# Fitting a nanobody to the helices of CowN

How do you cover a surface that is partly oily and partly charged? Leucines and phenylalanines call for close nonpolar packing, while the charged groups beside them need water or a polar partner. That is the problem at our site on CowN, the N(2)-fixation sustaining protein from Betaproteobacteria, and our binder is a 124-residue nanobody.

Here is the target: MSTPPSPCCAAQPDRYVSFKGIDCDGNARRLMDILLRLRSEDPDEQTLLKLFKERRAATTGVRCDDLLLLASFVNPVRELFERHHDQEALDLLEQLEEQCF

And here is the starting nanobody: EVQLLESGGGEVQPGGSLRLSCAASGFTISDSIVSWYRQAPGKQREWVSIIDDFGTTLYAESVKGRFTISRDNAKNTLYLQMSSLRAEDTAVYYCARAALYDDGGTRRVRFLYWGQGTLVTVKP

Folding the sequences together gives this model.
């Protein structure tokens, strides 16, 4: 069998080198837990939250774990946390963007 | 191999319309989360719109009500219908798909941008 899909090509090494590996999956789960606890009356935010709940629960279609979901929707998620003034979530998202995206 | 090929850009007057296309090969658009991004000269790349595999669409605030993302599953093609175009919409437009990688011990995500994009110029 051929190898799995090639890692992308010219991936540049992480310049600060992971000595023990950064826990991207764990950090994504922590942020996802924060996200899924939010309540909002804004219809656009409700759509995003519903999408995350449904995609996280789905066992069919594209396999999207927390890391892929957050990366795919990073900009709407950032806007959501900005509107809710959740600086801890914003800091974690920034960490994910620097280390995992 | 995964490829994304953008087309449909051009020059347009303010208030005009354009339809961008992104032909995909190597993966199925209807089974993916796919996006439009844009980058104006000298500026950071910004997201424009996203459609997921369930058909849920999201838009950046700057384009809501003016742009519509859609797809044609038979042609494996993503579209961006742009209307009421403004000078600030001038940019190179890219379609994109995120993918997971293992880069030697850390699982990561990488956005894949294939091709050169398509230039939209809205005249002042």

Nothing here is measured; every structure and outcome comes from computation.

Numbering runs sequentially along each chain, with no antibody scheme. I'll label target residues as such, and all others belong to the binder. Each design is compared with its parent sequence, the best one so far.

At the outset, I33 in CDR1, I50 and L58 in CDR2, and framework W47 cover the helix bearing target S72, F73 and P76. D53 pairs with target R55, while CDR3 reaches across target L67, L68 and A71 to the end of that chain.

## 1. A to V at position 98

One would expect this variant to bind more tightly than the starting sequence. A98, in CDR3, grazes target L68 and S72, whereas valine finds no lasting partner. The binder repositions, and D52 gains a salt bridge to target R55 and contact with target F73, so the benefit may be indirect. We carry V98 forward.

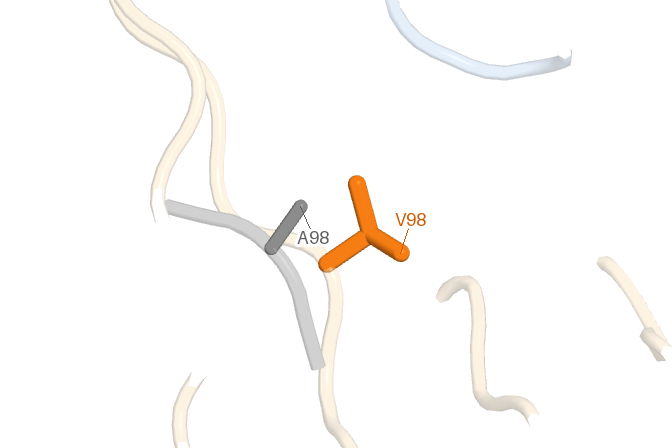
A to V at position 98, with the old binder laid onto the new pose, the old side chain gray and the new orange; target residues, blue in close-ups, are too distant to appear. The close-ups each come from a single predicted structure, whose polar contacts are dashed; the text counts only contacts that most of the models share.

## 2. R to M at position 108, Y to V at position 113

For this pair, we'd expect much weaker binding than the parent's. R108 forms a salt bridge with target D65, rests against target L67 and shares a backbone hydrogen bond with target C100. Y113 has no persistent contact. The variant cannot be placed reliably, so lost charge pairing and disturbed loop support both remain guesses.

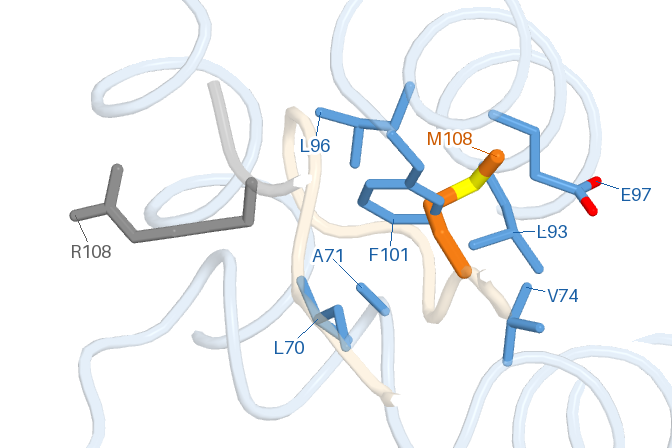
R to M at position 108, laid onto the parent's pose, near target A71, V74 and F101.

## 3. D to Y at position 102

In this variant, the predicted hold on the target is stronger than the parent's. The CDR3 aspartate has no regular partner, while tyrosine brushes target L68. An aromatic ring may suit that leucine better than a carboxylate does, though so light a contact is a thin explanation. Y102 joins V98 in the parent sequence.

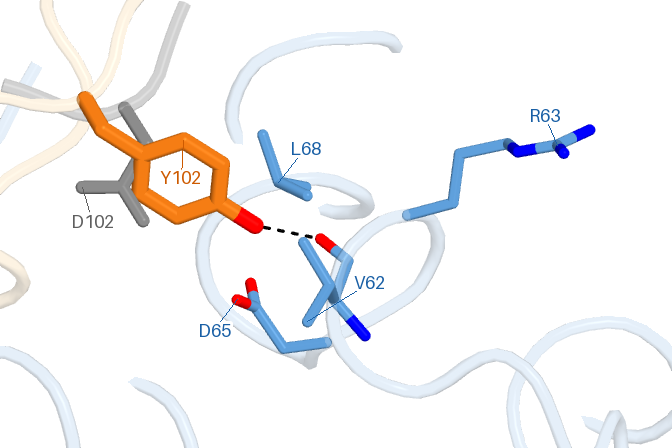
D to Y at position 102, with target V62, R63, D65 and L68.

## 4. R to N at position 107, R to M at position 108

Make these two changes, and predicted binding suffers. Position 107 lets go of target C100. Methionine lies against target L67, L68, A71 and F101, but lacks R108's salt bridge and backbone hydrogen bond. Extra nonpolar contact apparently fails to repay those losses, although we cannot separate the changes.

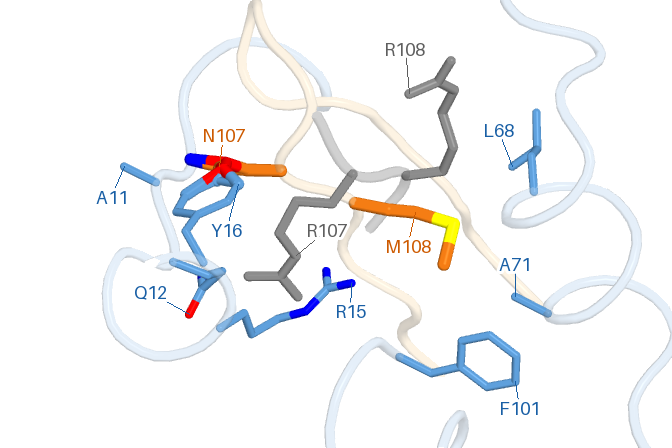
R to N at position 107 and R to M at position 108, with target Y16, L68, A71 and F101.

## 5. I to V at position 33

The computed verdict on this change is a large loss. I33 lightly touches target S72 and F73; valine, one carbon smaller, reaches only the phenylalanine. The binder moves, and R108 leaves target L68. Perhaps isoleucine acts as a spacer, but its faint contacts hardly explain so large an effect.

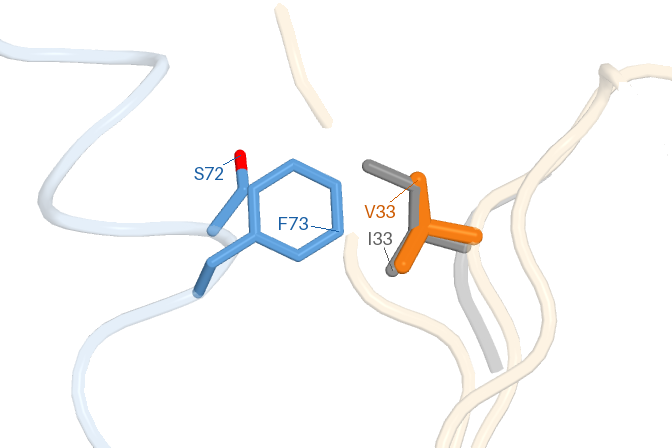
I to V at position 33, with target S72 and F73.

## 6. L to P at position 100

One would expect this variant to bind far more weakly than the parent. Leucine covers target L68 and A71, while proline keeps only the former. As the binder resettles, W47 and E61 lose their contacts with target E79. Proline restricts the backbone, and in this particular sequence it may bend CDR3 unfavorably.

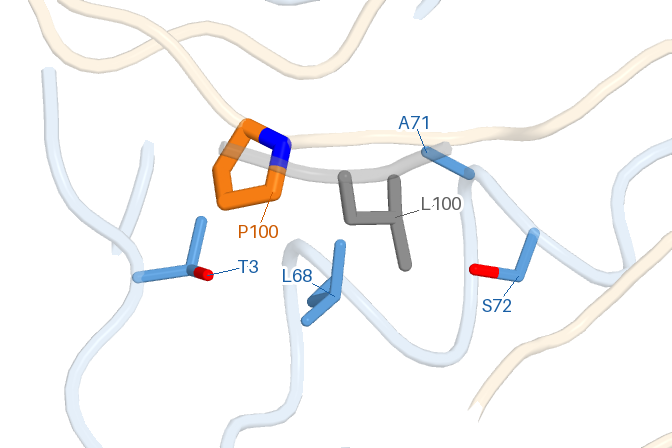
L to P at position 100, with target L68, A71 and S72.

## 7. I to G at position 50

For this variant, we'd expect binding far below the parent's. I50 sits against the ring of target F73, and glycine has no side chain to offer. No trustworthy arrangement of the complex emerges, so a cavity in the nonpolar interface is only an inference.

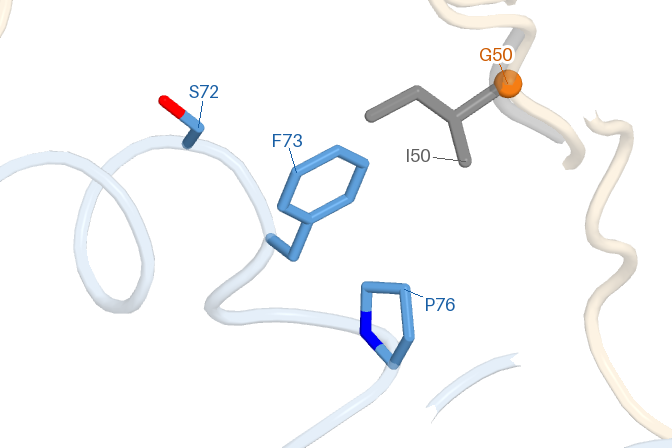
I to G at position 50, laid onto the parent's pose, with target S72, F73 and P76.

## 8. R to N at position 110

Here the modelled association is much weaker than in the parent. R110 hydrogen-bonds to the backbone of target A71 and lies along target A71, V74 and F101. Asparagine keeps none of this, and R108 loses its backbone bond as the binder moves. Arginine probably supplies reach as well as a polar tip.

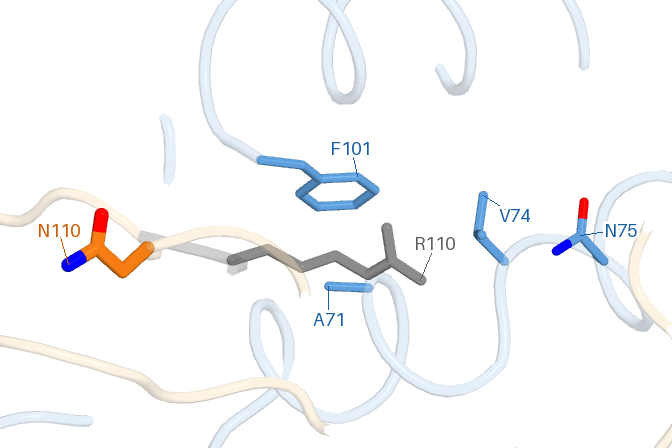
R to N at position 110, with target A71, V74, N75 and F101.

## 9. I to V at position 33, L to G at position 100

With both changes, binding is predicted to be badly compromised. V33 does settle against target F73, but glycine gives up target A71 and only skims target L68. R108's backbone bond also disappears. A looser CDR3 could contribute, though V33 is already costly alone.

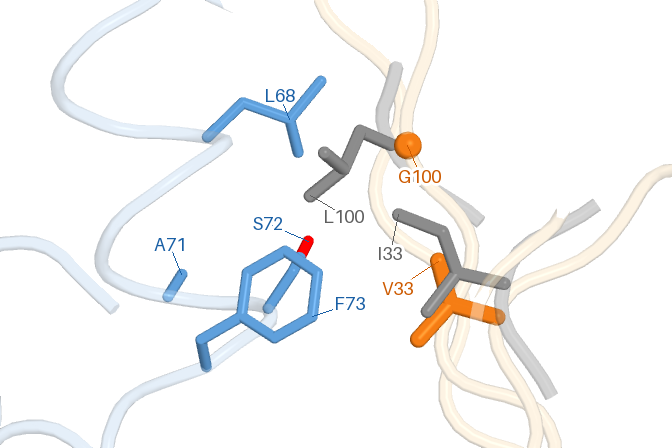
I to V at position 33 and L to G at position 100, with target L68, A71, S72 and F73.

## 10. T to R at position 106

The predicted verdict here is a heavy loss. Threonine sits just within reach of target C24 and L67, while arginine finds no stable partner. The binder shifts, separating L100 from target A71 and R107 from target C100. A long, charged side chain may simply not fit this part of the loop.

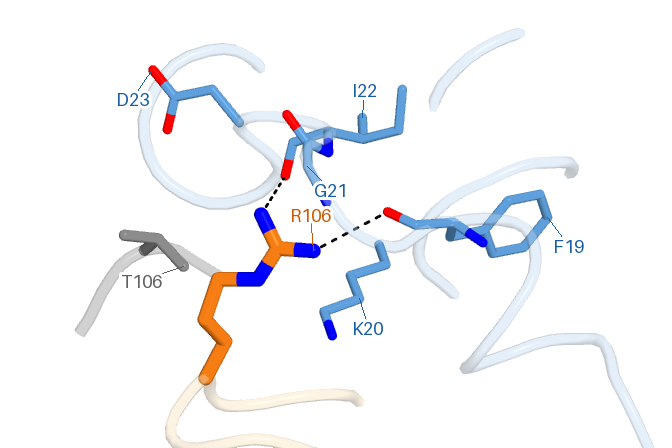
T to R at position 106, with the old binder laid onto the new pose, near target G21, I22 and D23.

## 11. F to D at position 54, V to P at position 98

One would expect this pair to bind more weakly than the parent. Yet D54 keeps phenylalanine's contact with target R55 and adds a salt bridge, while P98 presses against target L68 and S72. Elsewhere, the repositioned binder loses contacts with target E79, and D52 leaves target F73. Local gains need not improve the whole interface.

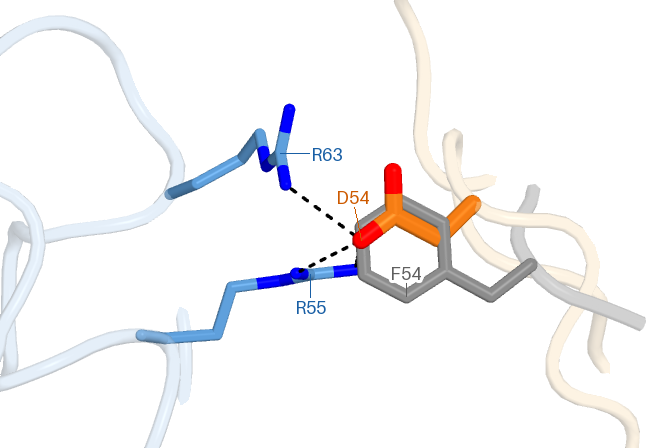
F to D at position 54, with target R55 and R63.

## 12. L to K at position 100, Y to F at position 102

For these changes, we'd expect much weaker binding than the parent's. Lysine retains target L68 but loses target A71, and phenylalanine lacks tyrosine's light touch on target L68. The salt bridge to target D65 passes from R108 to R107. Putting charge against a nonpolar patch may be costly, but neither change is isolated.

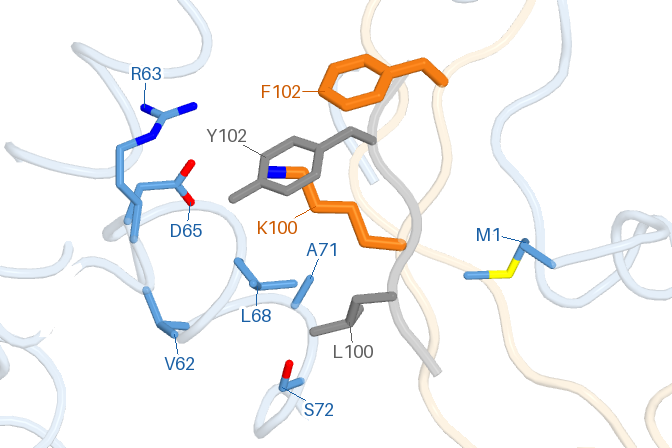
L to K at position 100 and Y to F at position 102, with target D65, L68 and A71.

## 13. T to V at position 56

In this variant, the computed grip is weaker than the parent's. T56, in CDR2, grazes target T47 and L51. Valine replaces its hydroxyl with a methyl and leans more firmly on that leucine as the binder adjusts. The hydroxyl may matter, but the contacts don't show why.

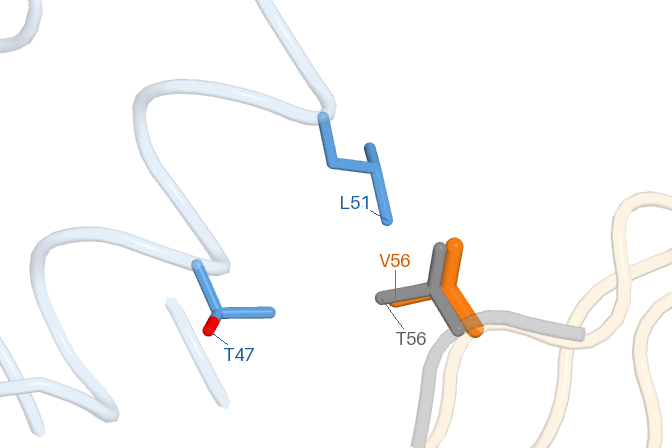
T to V at position 56, with target T47 and L51.

## 14. L to W at position 58

If we make this change, expected binding falls sharply. Leucine fits against target T47, L48 and P76. Tryptophan adds target L51 and F73 but abandons the proline, and D52, E61 and K64 lose contacts. The larger ring plausibly levers the binder into a poorer position.

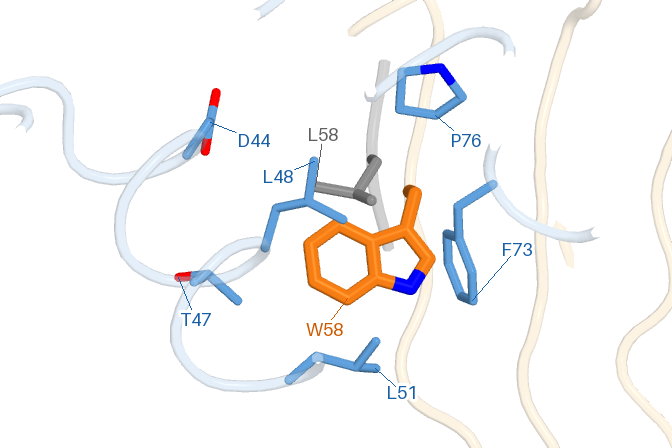
L to W at position 58, with target T47, L48, L51, F73 and P76.

## 15. F to Y at position 54, L to P at position 100

The computed verdict on this pair is a loss. Tyrosine lies against target R55 as phenylalanine does, while proline loses target A71 and scarcely reaches target L68. The penalty is milder than with proline alone, suggesting that tyrosine compensates somewhat, though its own contacts don't reveal how.

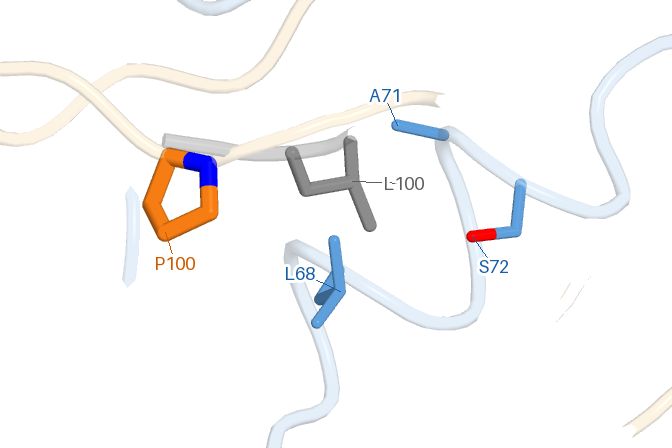
L to P at position 100, with target L68, A71 and S72.

## 16. T to N at position 56

One would expect this variant to bind far less tightly than the parent. Asparagine, like valine, makes fuller contact with target L51, but the binder moves and loses hydrogen bonds to target E79 and C100. Since both polar and nonpolar replacements fare worse, threonine's particular combination of shape and hydroxyl may be what counts.

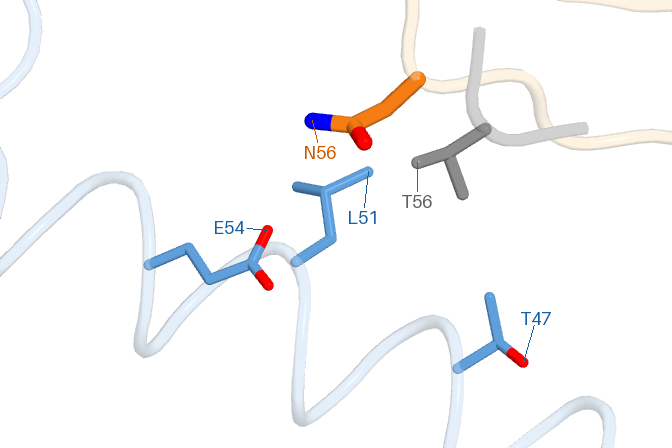
T to N at position 56, with target T47, L51 and E54.

## 17. V to A at position 98, L to P at position 100

For this pair, we'd expect stronger binding than the parent's. Alanine brushes target L68 as well as target S72, valine's only partner, while proline gives up leucine's contacts entirely. The binder resettles, bringing I50 against target P76, and D52 and T56 against target L51.

Compare design 6, which differs only at position 98: proline is costly with valine there, yet favorable with alanine. The smaller residue may leave room for the loop shape that proline imposes. We keep both changes.

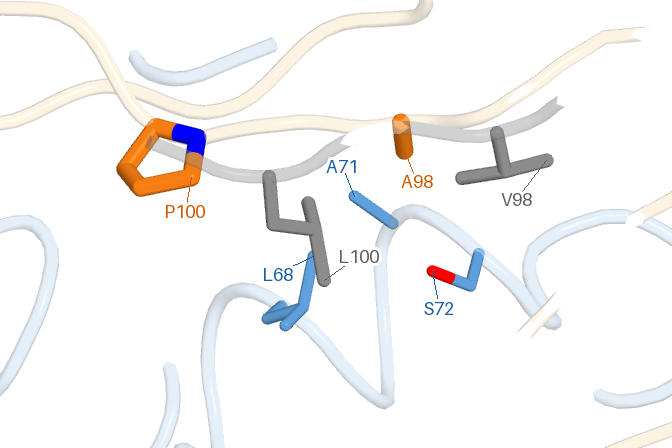
V to A at position 98 and L to P at position 100, with target L68, A71 and S72.

## What CowN asks of a binder

The best sequence overall is design 17: EVQLLESGGGEVQPGGSLRLSCAASGFTISDSIVSWYRQAPGKQREWVSIIDDFGTTLYAESVKGRFTISRDNAKNTLYLQMSSLRAEDTAVYYCARAAPYYDGGTRRVRFLYWGQGTLVTVKP

It differs from the start by L to P at position 100 and D to Y at position 102. Its predicted binding is far better, and its interface is modelled with confidence.

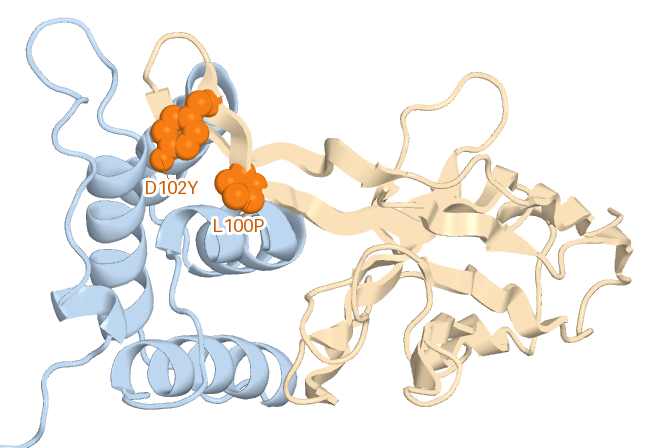
The whole final complex, with the target pale blue, the binder pale orange, and the changed side chains P100 and Y102 as orange spheres.

The predictions favor a closely sized nonpolar center, with I33, W47, I50 and L58 over the helix bearing target F73 and P76, and threonine at 56 beside target L51. Around it they favor complementary charges: D52 and D53 meet target R55 alongside aromatic F54, K64 meets target D44, and R107 meets target D25 and D65.

In CDR3, they favor compact T106 near target C24, with R108 and V109 hydrogen-bonding to the backbone of target Q99 and C100, and V109 also covering target L67, L68 and A71. Y102 and the pairing of A98 with P100 are preferred despite little direct contact. R110 is worth retaining too, although its earlier contacts are not evident in the final interface.

They argue against shrinking positions 33, 50 or 110, putting bulky residues at 58 or 106, replacing the arginines at 107 and 108 together, or combining P100 with V98. Above all, they favor judging a change by how the whole binder settles, because a side chain can gain contacts while predicted binding falls.